Biochemist: What is the target, and where does the binder sit? I have these sequences.

Target: ELLVGLVCLQAAAVLGRPSAEDVDPDTEFGDLGFDSLTAVELRNRLKTATGLTLPPTVIFDHPTPTAVAEYVAQQM

Starting nanobody: QLQLVESGGGLVQAGGSLRLSCTASGSTRIAGWFRQGPGKEREFVAVIVVRRGATYYVDSVKGRFTISRDNAKNTLYLQMNSLKSEDTAVYYCAARSPSPDDHREYWGKGTRVTVSS

A model of the two together, with the target as the first chain:
């Protein structure tokens, strides 16, 4: 849950939404309004927040906030 | 195993302040606070990534709450200022161990904060 919270915060920031509460963690990023550019921005924000090396495809390979959080948790 | 114990909850008037503490039995890699209000699901409040010291907050508490950590005491803090009745909840500390073999998320039992108007 810690990392789901972090991912939703970063996704809200990328989308210009006021709150992480507006990001459903089980909705696919495409349905949340992400495109190729915003997916790269989210990956970069998560790289900065966690200090991890993340594949450039991570948002495509793990297409929900929950899935990305699970992947990031395994890397930390 | 990582054990977490919260303290510092209590009754406070709106506009007031409280500081919550969470003492861990060992080092943590990432730690944060959640809260559960009456009749609500538990919600994310704040997180600190210990190695980098980076902090992140849900927008409803941004500017009012500060998460911090005392590395010497393995203690996480949540300074809560300008409290509102909406902040009434049981506050939970959560953390992950720095051990590469331990992927568990550990939780305290919670500390109650009641904000009266």
């Amino acid at each position: 849950e810690l990392l789901v919270g972090l991912v939703c915060l970063q996704a809200a920031a990328v989308l210009g939404r006021p709150s992480a509460e507006d990001v459903d963690p089980d909705t696919e990023f495409g349905d949340l309004g992400f495109d190729s550019l915003t997916a790269v921005e989210l990956r970069n924000r998560l790289k900065t927040a966690t200090g991890l090396t993340l594949p450039p495809t991570v948002i495509f390979d793990h297409p929900t906030p929950t899935a990305v959080a699970e992947y990031v948790a395994q890397q930390m | 195993q990582l054990q977490l114990v919260e303290s510092g909850g209590g009754l406070v008037q709106a506009g007031g302040s409280l500081r919550l503490s969470c003492t861990a039995s060992g080092s943590t890699r990432i730690a944060g606070w959640f809260r559960q209000g009456p009749g609500k699901e538990r919600e994310f409040v704040a997180v600190i990534v210990v190695r980098r010291g980076a902090t992140y907050y849900v927008d409803s508490v941004k500017g009012r709450f500060t998460i911090s950590r005392d590395n010497a005491k393995n203690t996480l803090y949540l300074q809560m200022n300008s409290l509102k009745s909406e902040d009434t909840a049981v506050y939970y500390c959560a953390a992950r161990s720095p051990s590469p073999d331990d992927h568990r998320e550990y939780w305290g039992k919670g500390t109650r904060v009641t904000v009266s108007s």

Structural biologist: It is the carrier domain of Pks15/1, a polyketide synthase of phenolphthiocerol synthesis in Mycobacterium bovis. The site includes its Glu1, Leu2, Leu3 and Leu6, the stretch from Ala49 to Gly51, and the terminal Met76. Numbering is sequential along each chain, not an antibody scheme. All structures and outcomes here are computed, not measured.

Biochemist: Does E105D hurt the nanobody's binding?

Structural biologist: Yes, predicted binding weakens, so the starting design remains the parent, our best so far. Binder Glu105 rests against target Glu1 and Leu2 and hydrogen-bonds to their backbone. Aspartate is one carbon shorter and may reach less well, but the mutant cannot be placed reliably.

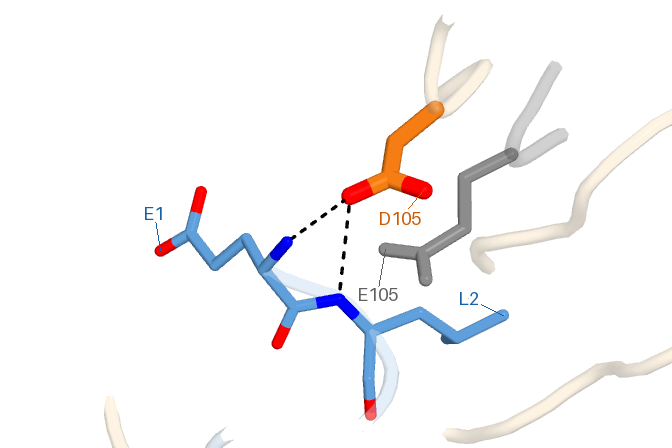
E105D beside target Glu1 and Leu2, with the old side chain gray, the new one orange and target residues blue. In every panel, a dashed line is a polar contact in that particular model; the description keeps to bonds found in a majority of the models.

Biochemist: Is R52T with A54S bad news for binding?

Structural biologist: No, predicted binding rises, and this becomes the parent. Binder Arg52 lies against target Gly51, whereas Thr52 meets target Thr50 and hydrogen-bonds to the backbone of Ala49. Binder Ser54 grazes target Thr48 and Ala49, where alanine has no steady contact. Short hydroxyl side chains may suit this helix end, though neither mutation is isolated.

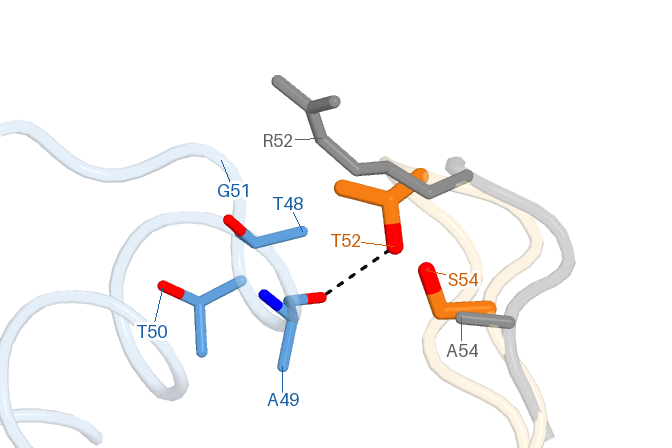
R52T and A54S beside target Thr48, Ala49, Thr50 and Gly51.

Biochemist: I would like to know whether A31M with E105D harms binding.

Structural biologist: Yes, it is predicted to, and both are dropped. Binder Met31, like alanine, only brushes target Leu2. Binder Asp105 keeps the backbone hydrogen bond to target Glu1, loses the one to Leu2, and sits near Glu1's negative charge. Repulsion could contribute, but so could the bulkier methionine.

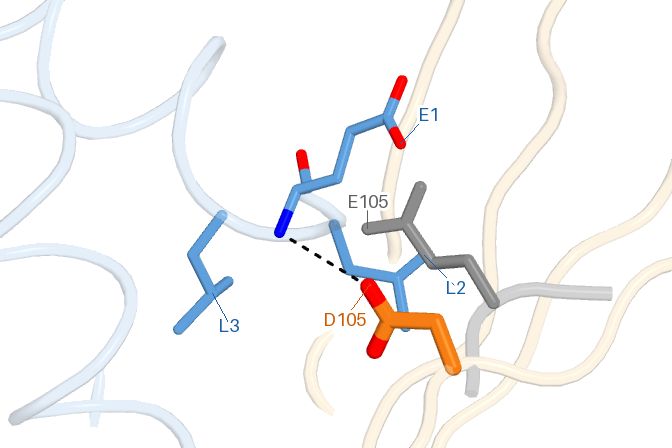
E105D beside target Glu1, Leu2 and Leu3.

Biochemist: Does R29A strengthen binding?

Structural biologist: Yes, modelled binding strengthens, and Ala29 is carried forward. Binder Arg29 lies against target Met76 and hydrogen-bonds to its backbone, while alanine hardly reaches it. Those lost contacts do not explain the gain.

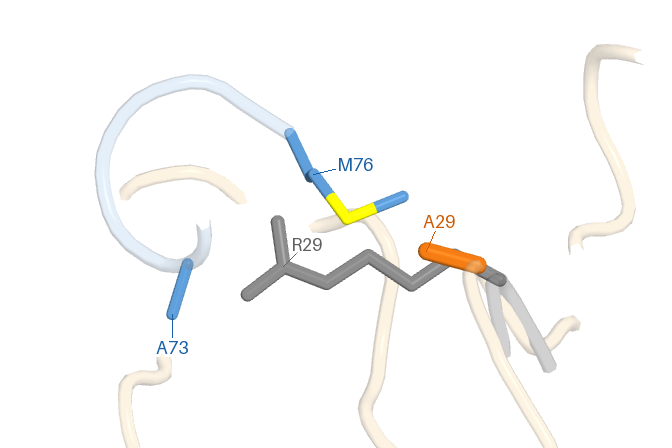
R29A beside target Ala73 and Met76.

Biochemist: In which direction does A29F with A95V push binding?

Structural biologist: Sharply downward in the prediction, so the parent stays. Binder Phe29 gains contact with target Leu52 and Met76, while binder position 95 only skims target Leu2 before and after. Either larger side chain might disturb the nanobody's loops, but the contacts show no clear cause.

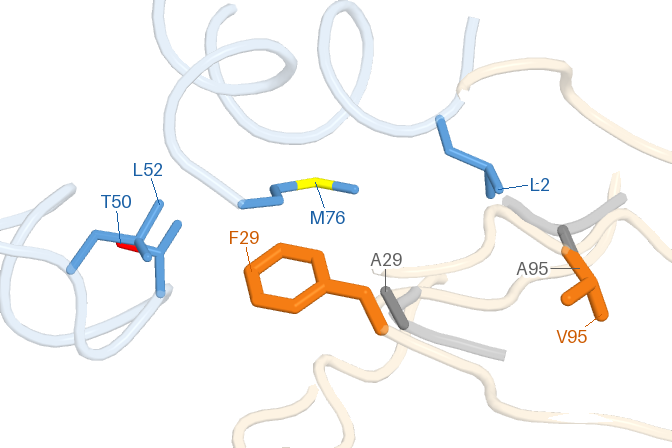
A29F and A95V beside target Leu2, Thr50, Leu52 and Met76.

Biochemist: Does the H103N mutant show enhanced affinity over the parent?

Structural biologist: No, predicted affinity is comparable, and histidine stays. Binder His103 has no steady partner here, and asparagine only grazes target Ala73 and Gln74, suggesting a peripheral position.

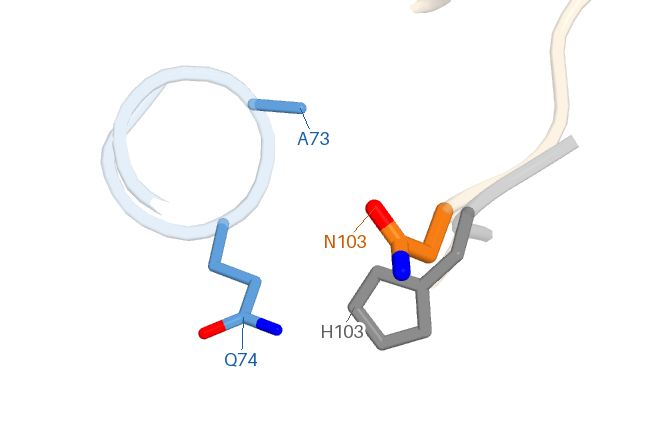
H103N beside target Ala73 and Gln74.

Biochemist: Does E105D alone hurt the current parent?

Structural biologist: Yes, it hurts computed binding and is not kept. Binder Asp105 retains the backbone hydrogen bonds to target Glu1 and Leu2 but no longer nestles against either residue. Glutamate's extra methylene may provide useful packing in this parent.

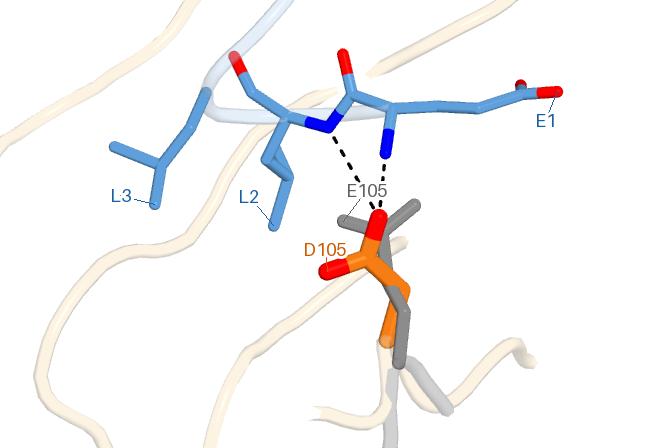
E105D beside target Glu1, Leu2 and Leu3.

Biochemist: Is S54T bad news?

Structural biologist: Yes, predicted binding suffers, so binder Ser54 stays. Both side chains touch target Thr48 and Ala49 only lightly, which leaves the cost of the added methyl unexplained.

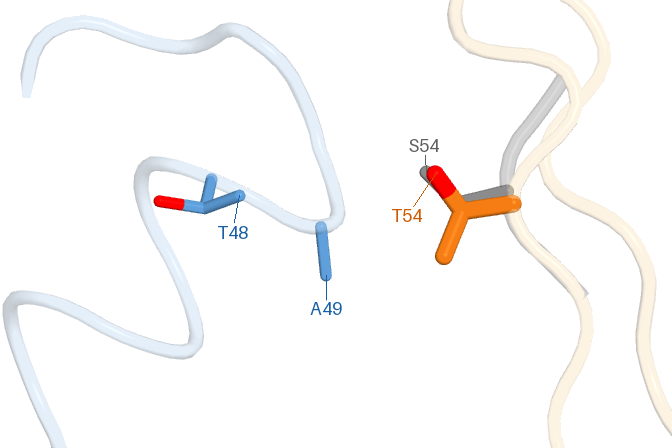
S54T beside target Thr48 and Ala49.

Biochemist: Can you tell me whether V47F is bad for binding?

Structural biologist: Yes, it is predicted to be very bad, and valine stays. Binder Val47 just reaches target Leu2 and Leu6, and the mutant has no dependable binding arrangement. A light contact need not mean there is room for an aromatic ring, so crowding is plausible.

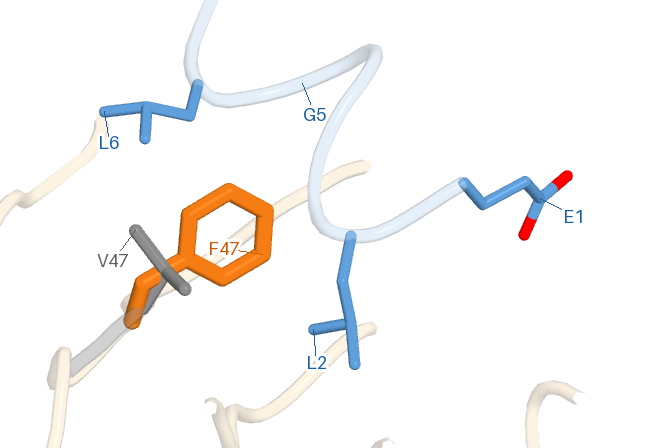
V47F beside target Glu1, Leu2, Gly5 and Leu6.

Biochemist: Does V49I with E105D strengthen binding?

Structural biologist: Yes, predicted binding strengthens greatly, and both enter the parent. Binder Val49 only skims target Leu6, Ala49, Thr50 and Met76, whereas isoleucine, one carbon larger, settles against Leu6. Binder Asp105 keeps a backbone hydrogen bond to target Glu1, near its like charge, and loses the one to Leu2.

Elsewhere, binder Ala29 and Ile30 gain packing against target Met76, and Ile30 against Ala73, while binder Phe34, Tyr56 and Ala94 lose some contact. Better hydrophobic filling is an attractive explanation, since E105D alone fares worse in earlier parents. Without V49I alone, however, the gain belongs to the pair.

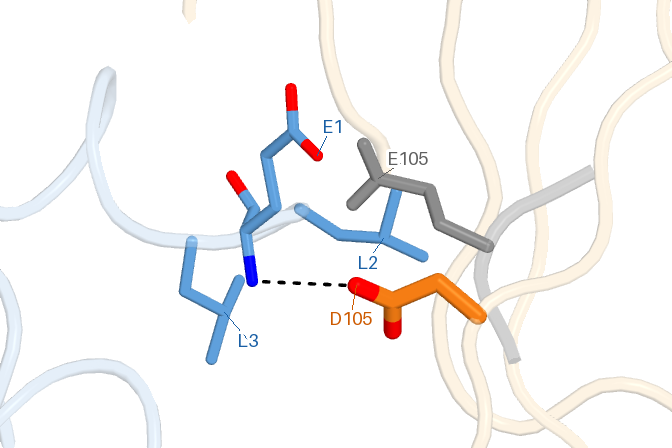
E105D beside target Glu1, Leu2 and Leu3.

Biochemist: Which way does I49A with R96V push binding?

Structural biologist: Steeply downward by prediction, so neither is kept. In the parent, binder Ile49 covers target Leu6, and binder Arg96 forms a salt bridge with target Glu70 while leaning on Ala73. The mutant cannot be positioned with confidence. It gives up both hydrophobic bulk and a complementary charge, and either loss could matter.

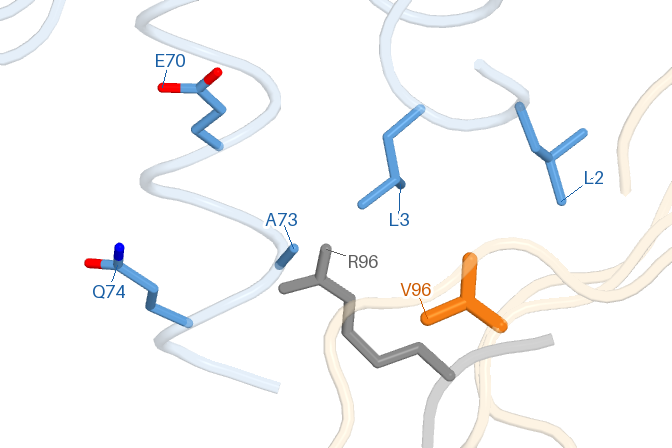
R96V beside target Leu2, Leu3, Glu70, Ala73 and Gln74.

Biochemist: Does the mutant with A29G and R51Y show enhanced affinity?

Structural biologist: No, predicted affinity is greatly diminished, and the parent stands. Binder Gly29 loses alanine's contact with target Met76. Binder Tyr51 trades arginine's contact with target Gly51 for packing and a backbone hydrogen bond at Met76. Meanwhile, binder Val47 and Ile49 lose their hold on target Leu6, which may outweigh the new bond.

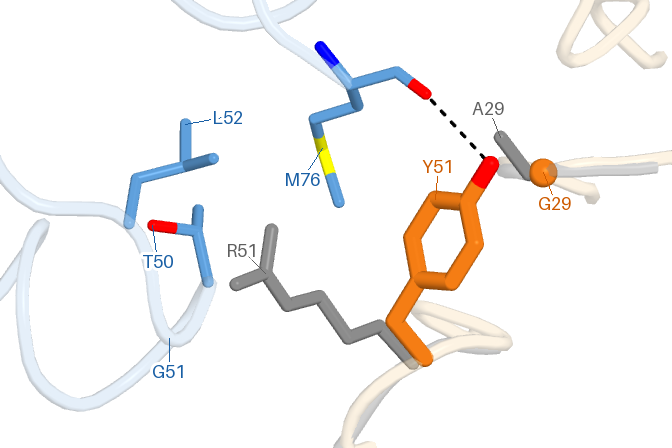
R51Y and A29G beside target Thr50, Gly51, Leu52 and Met76.

Biochemist: Does I49L hurt binding?

Structural biologist: No, expected binding is essentially unchanged, and isoleucine stays. Binder Leu49 still meets target Leu6 and adds target Ala49, Thr50 and Met76. Either large aliphatic side chain seems to serve, with no clear benefit from the wider contact.

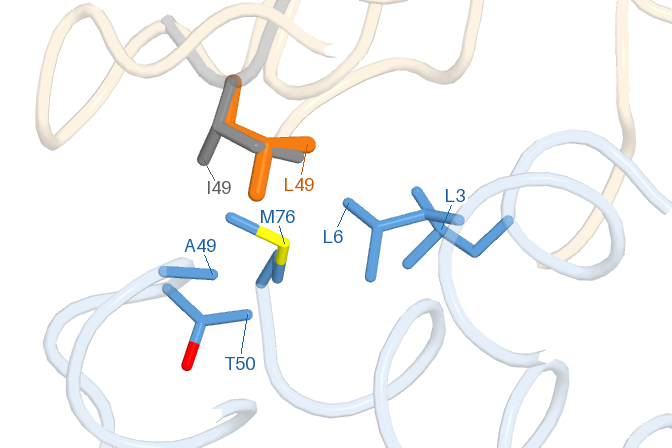
I49L beside target Leu3, Leu6, Ala49, Thr50 and Met76.

Biochemist: Is R51D with Y56I bad news?

Structural biologist: Yes, modelled binding suffers badly, and both are dropped. Binder Asp51 loses arginine's contact with target Gly51. Binder Ile56 keeps tyrosine's partners, target Leu6 and Ala49, and adds Leu9, but binder Ala29, Ile30 and Val47 lose some packing. Reversing a charge against an acidic target could be costly, as could removing the ring; this pair cannot separate them.

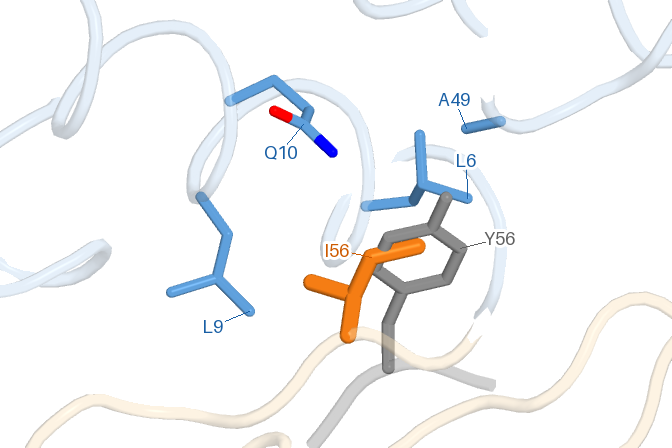
Y56I beside target Leu6, Leu9, Gln10 and Ala49.

Biochemist: I wonder whether I30V with Y56F is bad for binding.

Structural biologist: No, it is predicted to be neither good nor bad, so the parent stays. Binder Val30 keeps target Leu2, Leu3 and Met76 but loses Ala73. Binder Phe56 meets target Leu6 and Ala49 just as tyrosine does, suggesting that the hydroxyl is dispensable.

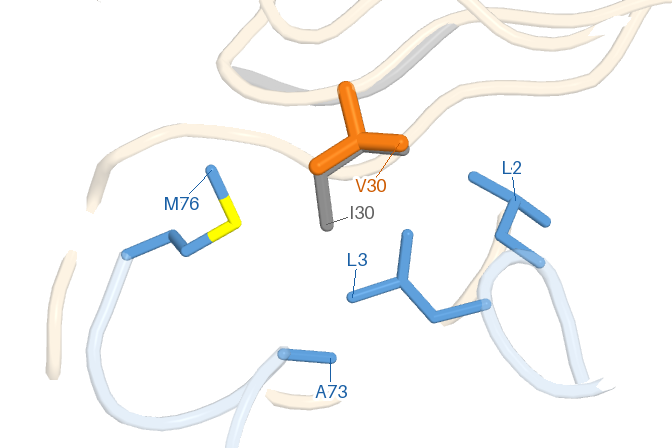
I30V beside target Leu2, Leu3, Ala73 and Met76.

Biochemist: Does H103S strengthen binding?

Structural biologist: No, computed binding stays about the same, and it is not adopted. In this parent, binder His103 rests against target Gln74, while serine merely brushes target Glu70. The histidine contact appears to contribute little.

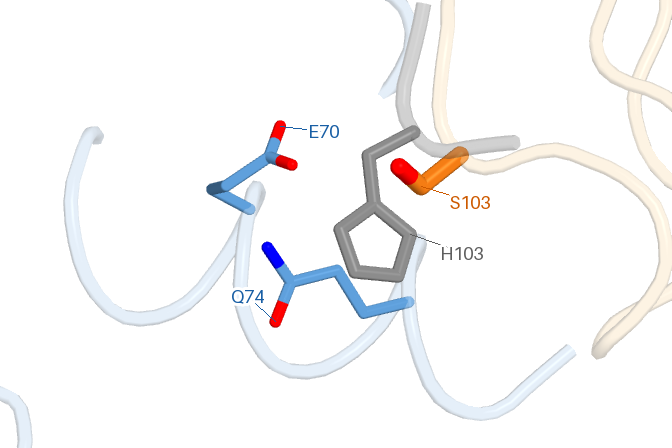
H103S beside target Glu70 and Gln74.

Biochemist: Which design is best overall?

Structural biologist: The one carrying R29A, V49I, R52T, A54S and E105D. It is predicted to bind far better than the start, with a confidently modelled interface.

Final nanobody: QLQLVESGGGLVQAGGSLRLSCTASGSTAIAGWFRQGPGKEREFVAVIIVRTGSTYYVDSVKGRFTISRDNAKNTLYLQMNSLKSEDTAVYYCAARSPSPDDHRDYWGKGTRVTVSS

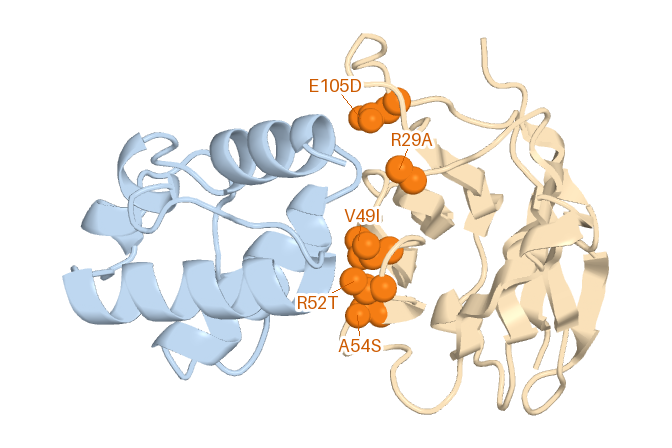
The final complex, with the target pale blue, the binder pale orange and side chains that differ from the start as orange spheres.

Biochemist: So what does this target want from a binder?

Structural biologist: The predictions favor hydrophobic cover of target Leu2, Leu3, Leu6 and Met76. On the binder, that means isoleucine or leucine at 49, isoleucine or valine at 30, and probably an aromatic ring at 56. Around that patch they favor binder Ala29 and the Thr52 and Ser54 pair, with threonine bonding to the target backbone.

Binder Arg42 and Arg96 pair with target Glu1 and Glu70, respectively. Keeping binder Arg51 and Arg96 looks prudent, although each is replaced only in a double mutant. Binder position 105 holds the target's amino-terminal backbone, with aspartate favored only alongside V49I, while 103 tolerates other polar residues.

The predictions argue against phenylalanine at binder 47, threonine at 54, and enlarging 29 and 95 together. They also caution against changes that uncover target Leu6, even when new contacts appear elsewhere.